# Substitutions in a minibinder against an Actinomycetota endonuclease

The target was an endonuclease from Actinomycetota.

Target sequence: MAEILARDGAECIWCRRPIDVGLVEATTEHLVPRIKGGPSIIENEVAACRRCNGQRGHVTPAEWIDECERRGWEPNRTAVIAALRRLETAFAERGGMRRIRPYVASQLRRLTKHERKN

Starting minibinder sequence: SEAEKERLIREAENRGNATKKKITKYFEGIVKELDKKGNALKKNSKGAADAERIQDDTDAKFAEIMDEYDKAISKLFRGVRAEIDEIEQ

Modelled complex:
Amino acid sequence: MAEILARDGAECIWCRRPIDVGLVEATTEHLVPRIKGGPSIIENEVAACRRCNGQRGHVTPAEWIDECERRGWEPNRTAVIAALRRLETAFAERGGMRRIRPYVASQLRRLTKHERKN
Amino acid sequence: SEAEKERLIREAENRGNATKKKITKYFEGIVKELDKKGNALKKNSKGAADAERIQDDTDAKFAEIMDEYDKAISKLFRGVRAEIDEIEQ
């Protein structure tokens, strides 16, 4: 947990509620679920409050970010994009993870699409 | 009451998570059978290039299965979201 909060900020990546002050219950969660080939490595882990962890389930990062924005939240899109890019670096350096490579590429394309329109 | 809303939301999340587990178990079974078939084909392969081709085909079928998984999960999510939205009104 501490390493992830230092990397991404001391808040829920989705709803931005502070984690480090003990006001909300939080956990780590996989950005890419295990059934889809998501590895058990820190590059695939983000910090989420219990509410967001419970409500996101196995919804894709892009779809859940859309839902967070629908709710008026300011999800940490930059940190999510950075996490997906770290997974791509891990693919290049360590090999393997062949099954999640197209999924990660697709999610990155969706998440960076807003920047192109601006 | 706010306490009643919180209880109802938790119950909706619990039902959604139970359904997510059922969907996940169903698709895990399909993936297991896909991998079993791929491994059997590789045992009879004609060399490294043939084994790689078999693995590529297996991974392509995995991607197709995961597209269906994503559709099922998205549908579940939209249903749970609608239920929670109604409770919060």
């Amino acid at each position: 947990m501490a390493e992830i909060l230092a990397r991404d900020g001391a808040e829920c990546i989705w709803c931005r509620r502070p984690i480090d002050v003990g006001l909300v219950e939080a956990t780590t969660e996989h950005l890419v679920p295990r059934i889809k080939g998501g590895p058990s490595i820190i590059e695939n882990e983000v910090a989420a409050c219990r509410r967001c962890n419970g409500q996101r389930g196995h919804v894709t990062p892009a779809e859940w970010i859309d839902e967070c924005e629908r709710r008026g939240w300011e999800p940490n899109r930059t940190a999510v994009i950075a996490a997906l890019r770290r997974l791509e670096t891990a693919f290049a350096e360590r090999g393997g993870m062949r099954r999640i490579r197209p999924y990660v590429a697709s999610q990155l394309r969706r998440l960076t699409k807003h920047e192109r329109k601006n | 009451s706010e306490a009643e809303k919180e209880r109802l939301i938790r119950e909706a999340e619990n039902r959604g998570n139970a359904t997510k587990k059922k969907i996940t178990k169903y698709f895990e079974g399909i993936v297991k059978e896909l991998d079993k078939k791929g491994n059997a084909l590789k045992k009879n392969s004609k060399g490294a290039a043939d084994a790689e081709r078999i693995q590529d085909d297996t991974d392509a079928k995995f991607a197709e299965i995961m597209d269906e998984y994503d559709k099922a999960i998205s549908k579940l999510f939209r249903g749970v979201r609608a239920e929670i939205d109604e409770i919060e009104q």

All structures and binding outcomes described here were computed, with no experimental measurement behind them.

## D59Y

With D59Y, predicted binding went down sharply. D59, on helix 2 of the binder, had formed salt bridges with both R98 and R99 of the target, and the mutant could not be placed on the target with any confidence. Exchanging a compact carboxylate for a bulky, neutral ring probably removed an electrostatic anchor. The starting design remained the parent sequence, the best design so far and the basis for the next mutant.

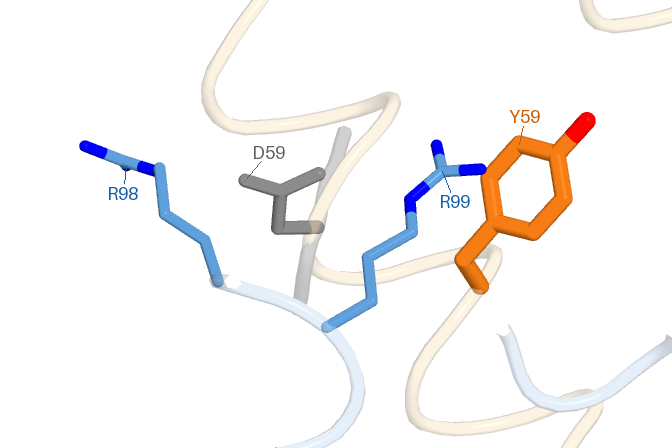
D59Y laid onto the earlier design's pose, with the old side chain in gray, the new one in orange and target residues R98 and R99 in blue. In every panel, a dashed line is a polar contact in that particular model; the text counts only contacts that most of the models share.

## Y69F

Y69F was predicted to give a looser binder than the parent sequence. The helix 2 tyrosine had rested against target I35 and made a hydrogen bond to target H58. Phenylalanine touched both residues but lacked the hydroxyl for that bond, which suggested that packing alone could not replace the polar contact. Y69 was retained.

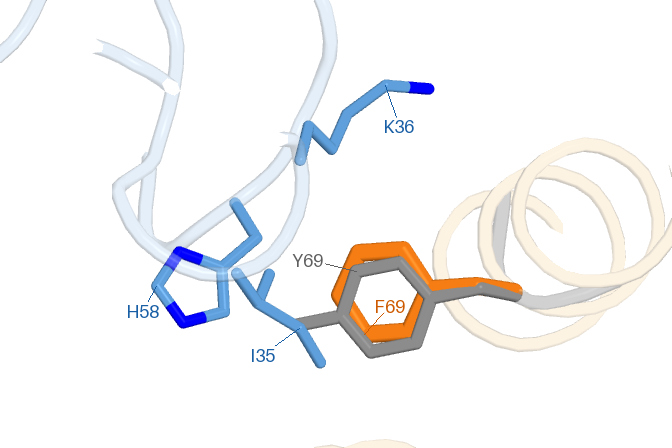
Y69F beside target residues I35, K36 and H58.

## Q55E

Q55E, on binder helix 2, was favorable for predicted binding. The glutamine had only grazed target R99, whereas glutamate lay against target R98 and formed a salt bridge with it. A side chain of nearly the same size thus brought negative charge to an arginine pair, the likely source of the gain. Q55E was carried into the parent sequence.

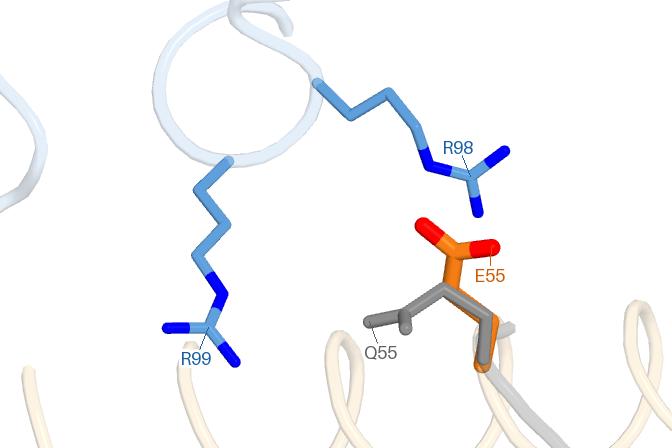
Binder substitution Q55E with target residues R98 and R99.

## S74P

Modelled binding fell with S74P. The serine's hydrogen bond to target E63 gave way to proline packing against target V59. Although binder Y69 and R81 gained contacts, the neighboring binder residue I73 lost its hold on target H58 and V59. Proline lacks a backbone amide hydrogen and may have distorted helix 2. The mutant was set aside.

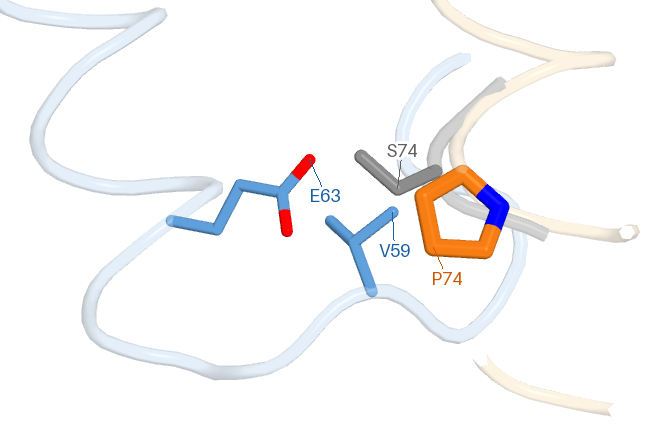
S74P near target residues V59 and E63.

## D56A

D56A was expected to bind more loosely than the parent sequence. The helix 2 aspartate had formed a salt bridge with target R98, which alanine scarcely reached. Binder E52 picked up a bridge to the same arginine, and contacts shifted around binder N17 and F77, but these changes apparently did not make up for the missing carboxylate. D56 was kept.

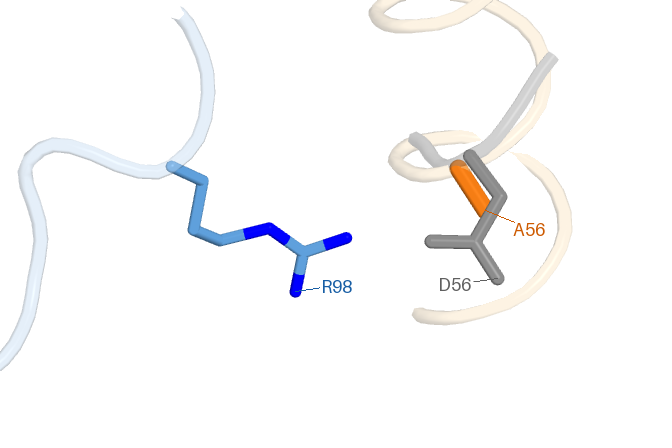
D56A beside target residue R98.

## E13L

E13L, on helix 1, was computed to be unfavorable for binding. Glutamate had both packed against target Q55 and made a hydrogen bond to it. Leucine touched target G54 and Q55 without that bond, and binder N17 also lost its hydrogen bond to the G54 backbone. This polar patch seemed poorly served by a hydrocarbon side chain, and the substitution was dropped.

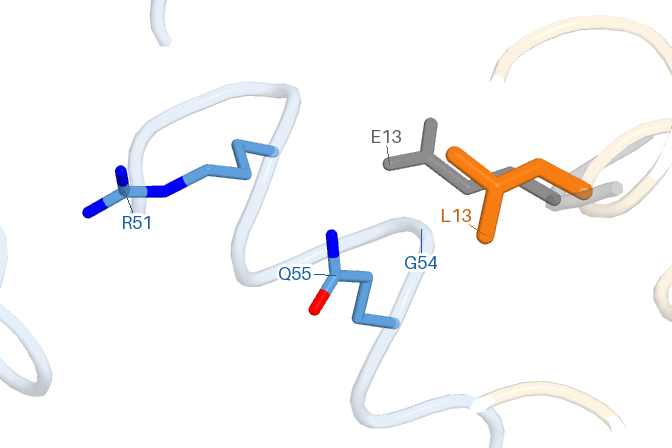
E13L with target residues R51, G54 and Q55.

## R10K

Predicted binding declined with R10K. The helix 1 arginine had lain against target R50 despite their like charges, while lysine made no persistent contact with the target. Binder E13, N17 and K20 each lost a contact as well, although helix 2 gained some. Flat guanidinium groups can stack on one another, so the arginine may have helped to seat helix 1. R10 stayed.

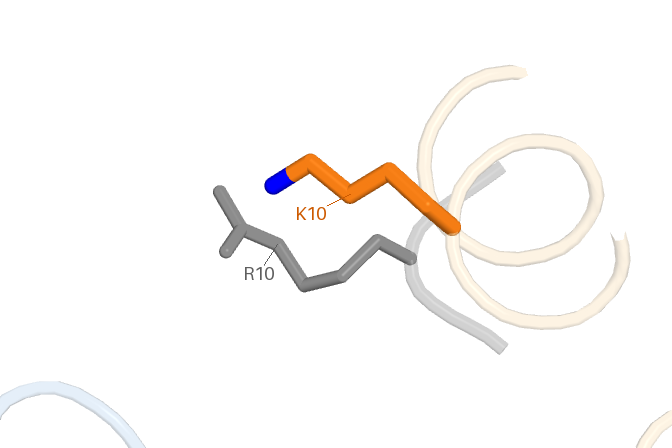
R10K with the old binder laid onto the new pose and no target residue close enough to be drawn.

## E13Q

E13Q made a looser binder than the parent sequence in the predictions. Glutamine preserved the packing against target Q55 but not the hydrogen bond, even though an amide can form one. Leucine had lost the same bond, so both results pointed to the carboxylate as the better hydrogen bond partner here. E13 was retained.

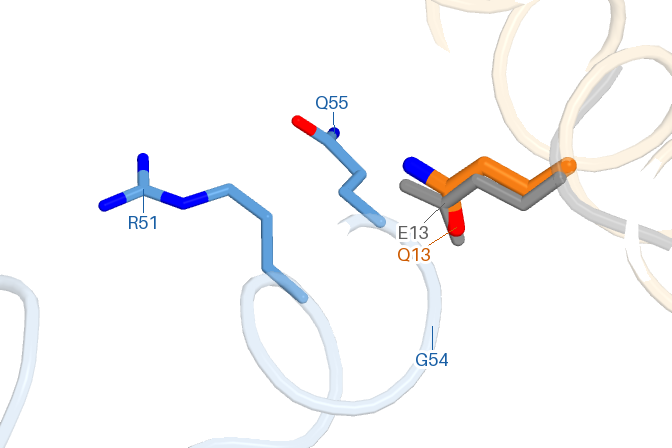
E13Q with target residues R51, G54 and Q55.

## E28K

E28K was about neutral for predicted binding. Glutamate and lysine both leaned on target I35 from helix 1, presumably through their methylene groups, so the contact survived a reversal of charge. With no clear gain, the parent sequence was left unchanged.

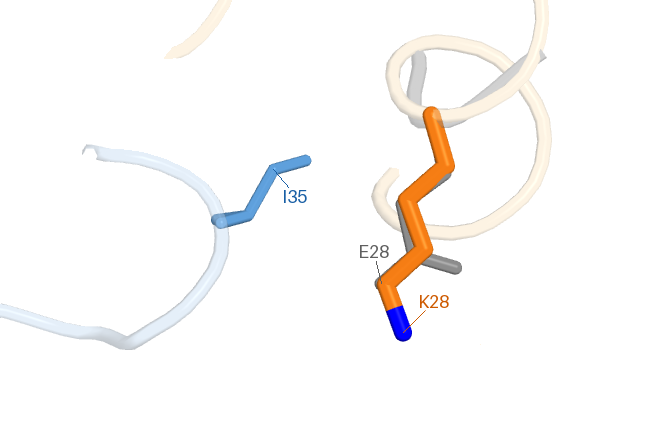
E28K beside target residue I35.

## E28Q

With E28Q, computed binding went down. Glutamine met target I35 just as glutamate and lysine had, and the contacts did not explain why the milder chemical change fared worse than the charge reversal. E28 was kept.

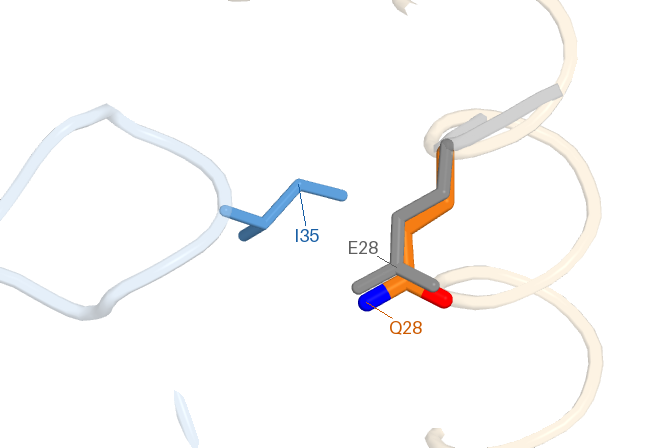
E28Q beside target residue I35.

## I73M

I73M was predicted to give a far looser binder than the parent sequence. From helix 2, isoleucine had packed against both H58 and V59 in a target loop, but methionine reached only H58. Binder F77 also shifted from target Q55 and R56 toward W64 and E67, and binder N17 lost its hydrogen bond to the target backbone. The flexible, unbranched side chain probably fitted the loop less well. It was not adopted.

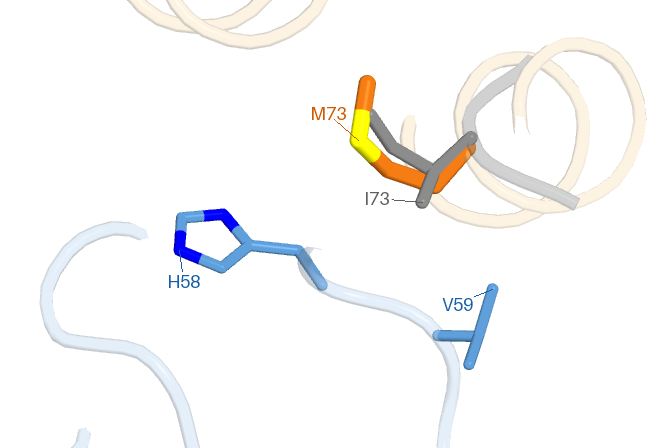
I73M against target residues H58 and V59.

## K20L

K20L was unfavorable for modelled binding. Leucine lay against target G57 and H58 as the helix 1 lysine had, so the local contacts offered little explanation. Elsewhere, binder N17 lost its bond to the backbone of target G54, and binder F77 changed partners. A wholly nonpolar side chain may have been a poor match for the polar groups of this loop. The parent sequence kept K20.

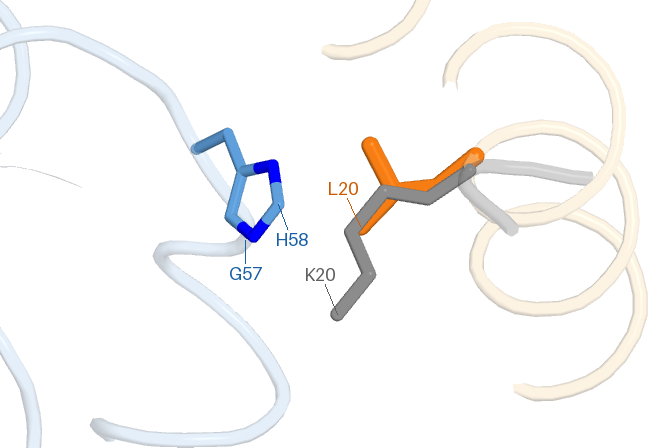
K20L near target residues G57 and H58.

## I84Q

Predicted binding weakened with I84Q. The isoleucine, near the end of helix 2, had rested on target Q55, whereas glutamine found no lasting partner. Binder F77 also lost contact with target Q55 and R56. Although that target glutamine was polar, it appeared to favor a nonpolar packing surface on this side. I84 was retained.

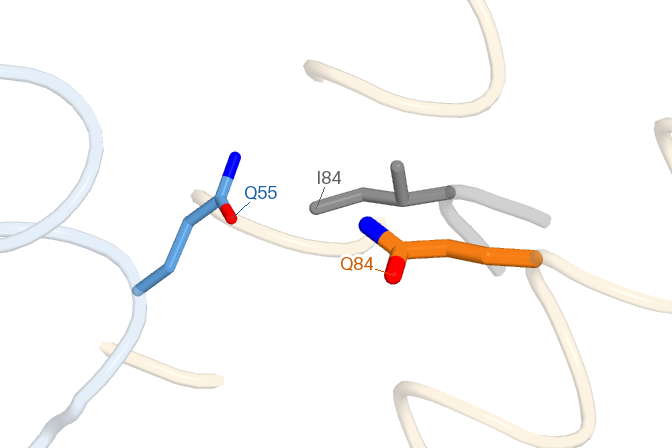
I84Q beside target residue Q55.

## F62W

F62W was expected to loosen binding relative to the parent sequence. Both aromatic side chains packed against target K36 and R99 from helix 2, and in the mutant binder Y69 also touched K36. No lost contact accounted for the decline, although the larger indole may have been harder to accommodate. The mutant was set aside.

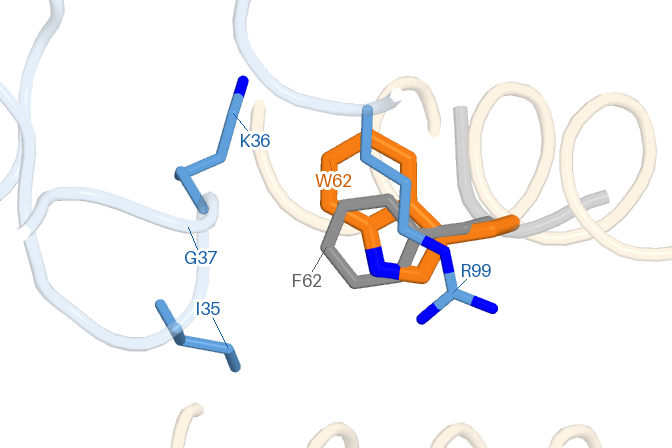
F62W among target residues I35, K36, G37 and R99.

## I73L

I73L was strongly unfavorable for predicted binding. Like methionine, leucine held on to target H58 but lost V59, while binder N17 and K20 gave up contacts with target G54 and H58, respectively. Because leucine and isoleucine are isomers, the result implied that shape, particularly branching at the beta carbon, mattered beyond hydrophobicity. I73 stayed.

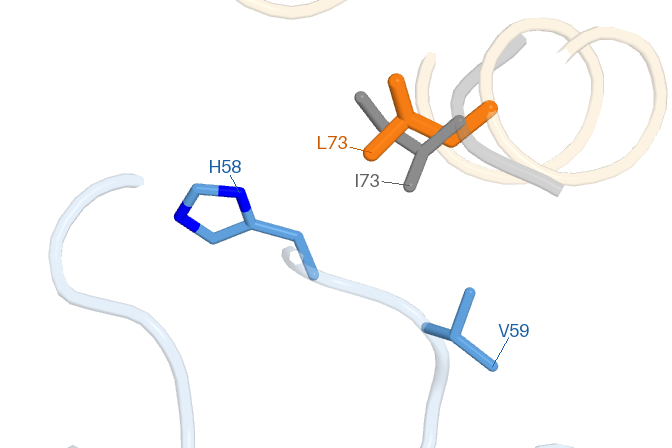
I73L against target residues H58 and V59.

## R81W

With R81W, predicted binding went up. In the parent sequence, this helix 2 arginine had formed a salt bridge with target E63 and lain against target W64 and E67. Tryptophan kept both packing contacts, added target V59 and made a hydrogen bond to the backbone of target Q55. Binder R78 meanwhile took over the bridge to E63.

The indole probably suited the site because it combined a broad nonpolar face with a hydrogen bond donor. R81W joined Q55E in the parent sequence.

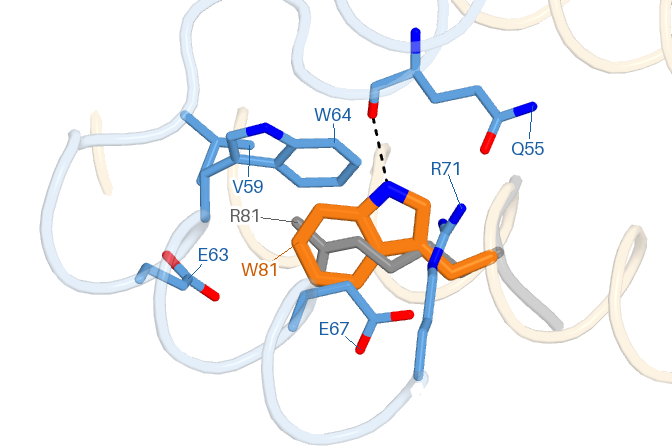
R81W among target residues Q55, V59, E63, W64, E67 and R71.

## S74D

S74D was computed to bind neither appreciably tighter nor looser than the new parent sequence. Aspartate gave up the serine's hydrogen bond to target E63 and placed a like charge near it. This tolerance suggested that the bond contributed little, and that the earlier cost of proline had come from its effect on the helix. S74 was left in place.

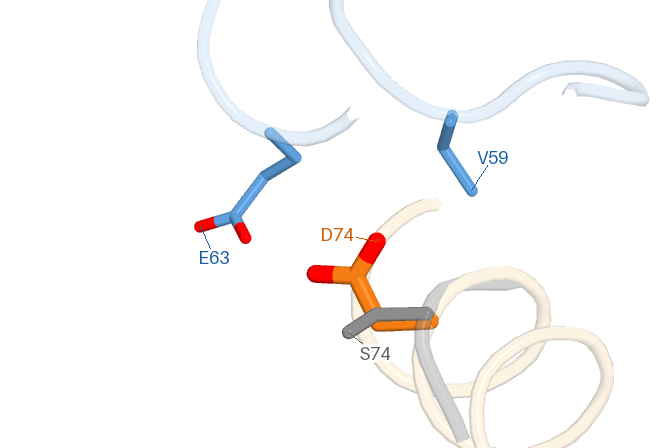
S74D near target residues V59 and E63.

## K20D

K20D was roughly neutral for modelled binding. Lysine had packed against target G57 and H58, whereas aspartate packed against H58 alone and made hydrogen bonds to its side chain and backbone. Taken with K20L, this suggested that polarity mattered more here than the sign of the charge. The substitution was not carried forward.

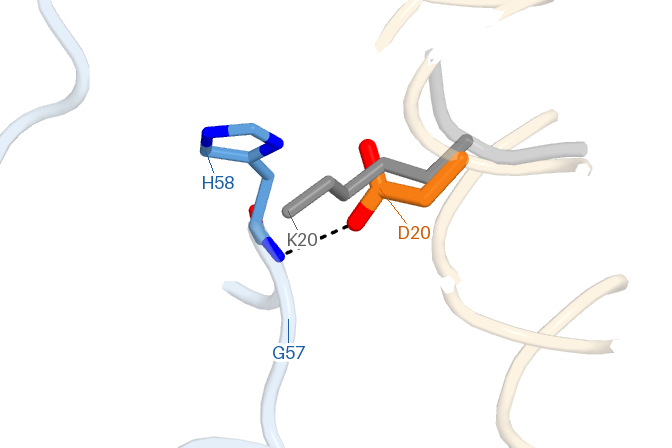
K20D near target residues G57 and H58.

## F62N

Predicted binding stayed about level with F62N. Asparagine maintained the contact with target R99 but lost the one that phenylalanine had made with target K36. An aromatic ring therefore seemed dispensable at this position, which had tolerated a smaller side chain better than a larger one. The parent sequence kept F62.

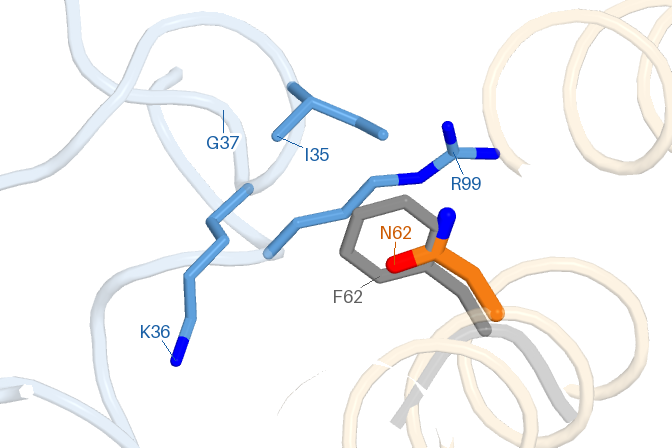
F62N among target residues I35, K36, G37 and R99.

## The resulting design and the target's preferences

The best design was Q55E/R81W, which had a confidently modelled interface and was predicted to bind far better than the starting design.

Final sequence: SEAEKERLIREAENRGNATKKKITKYFEGIVKELDKKGNALKKNSKGAADAERIEDDTDAKFAEIMDEYDKAISKLFRGVWAEIDEIEQ

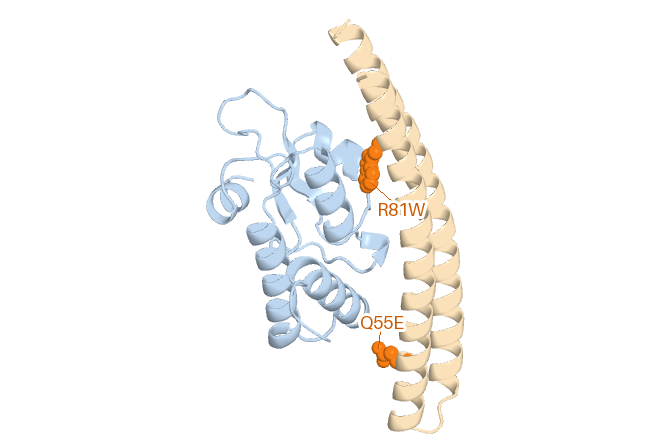
The whole final complex, with the target in pale blue, the binder in pale orange and the side chains changed by Q55E/R81W as orange spheres.

The predictions favored a cluster of acidic side chains facing target R98 and R99. Binder D59 appeared especially important, D56 contributed and E55 improved on glutamine. Binder D35 and E52 also bridged to this arginine pair but were not varied.

Around the target loop bearing H58 and V59, the predictions favored closely fitted packing supported by hydrogen bonds. On the binder, this meant isoleucine at 73, tyrosine with its hydroxyl at 69 and tryptophan at 81. Target Q55 was best served by binder E13 as a hydrogen bond partner and I84 as a packing surface, and arginine was preferred to lysine at binder position 10.

Other binder positions allowed some freedom: lysine or aspartate at 20, glutamate or lysine at 28, phenylalanine or asparagine at 62, and serine or aspartate at 74. Even there, the predictions disfavored leucine at 20, glutamine at 28, tryptophan at 62 and proline at 74. The changes most to be avoided, by predicted binding, were trading the carboxylate at 59 for tyrosine and replacing the isoleucine at 73, even with a side chain as similar as leucine.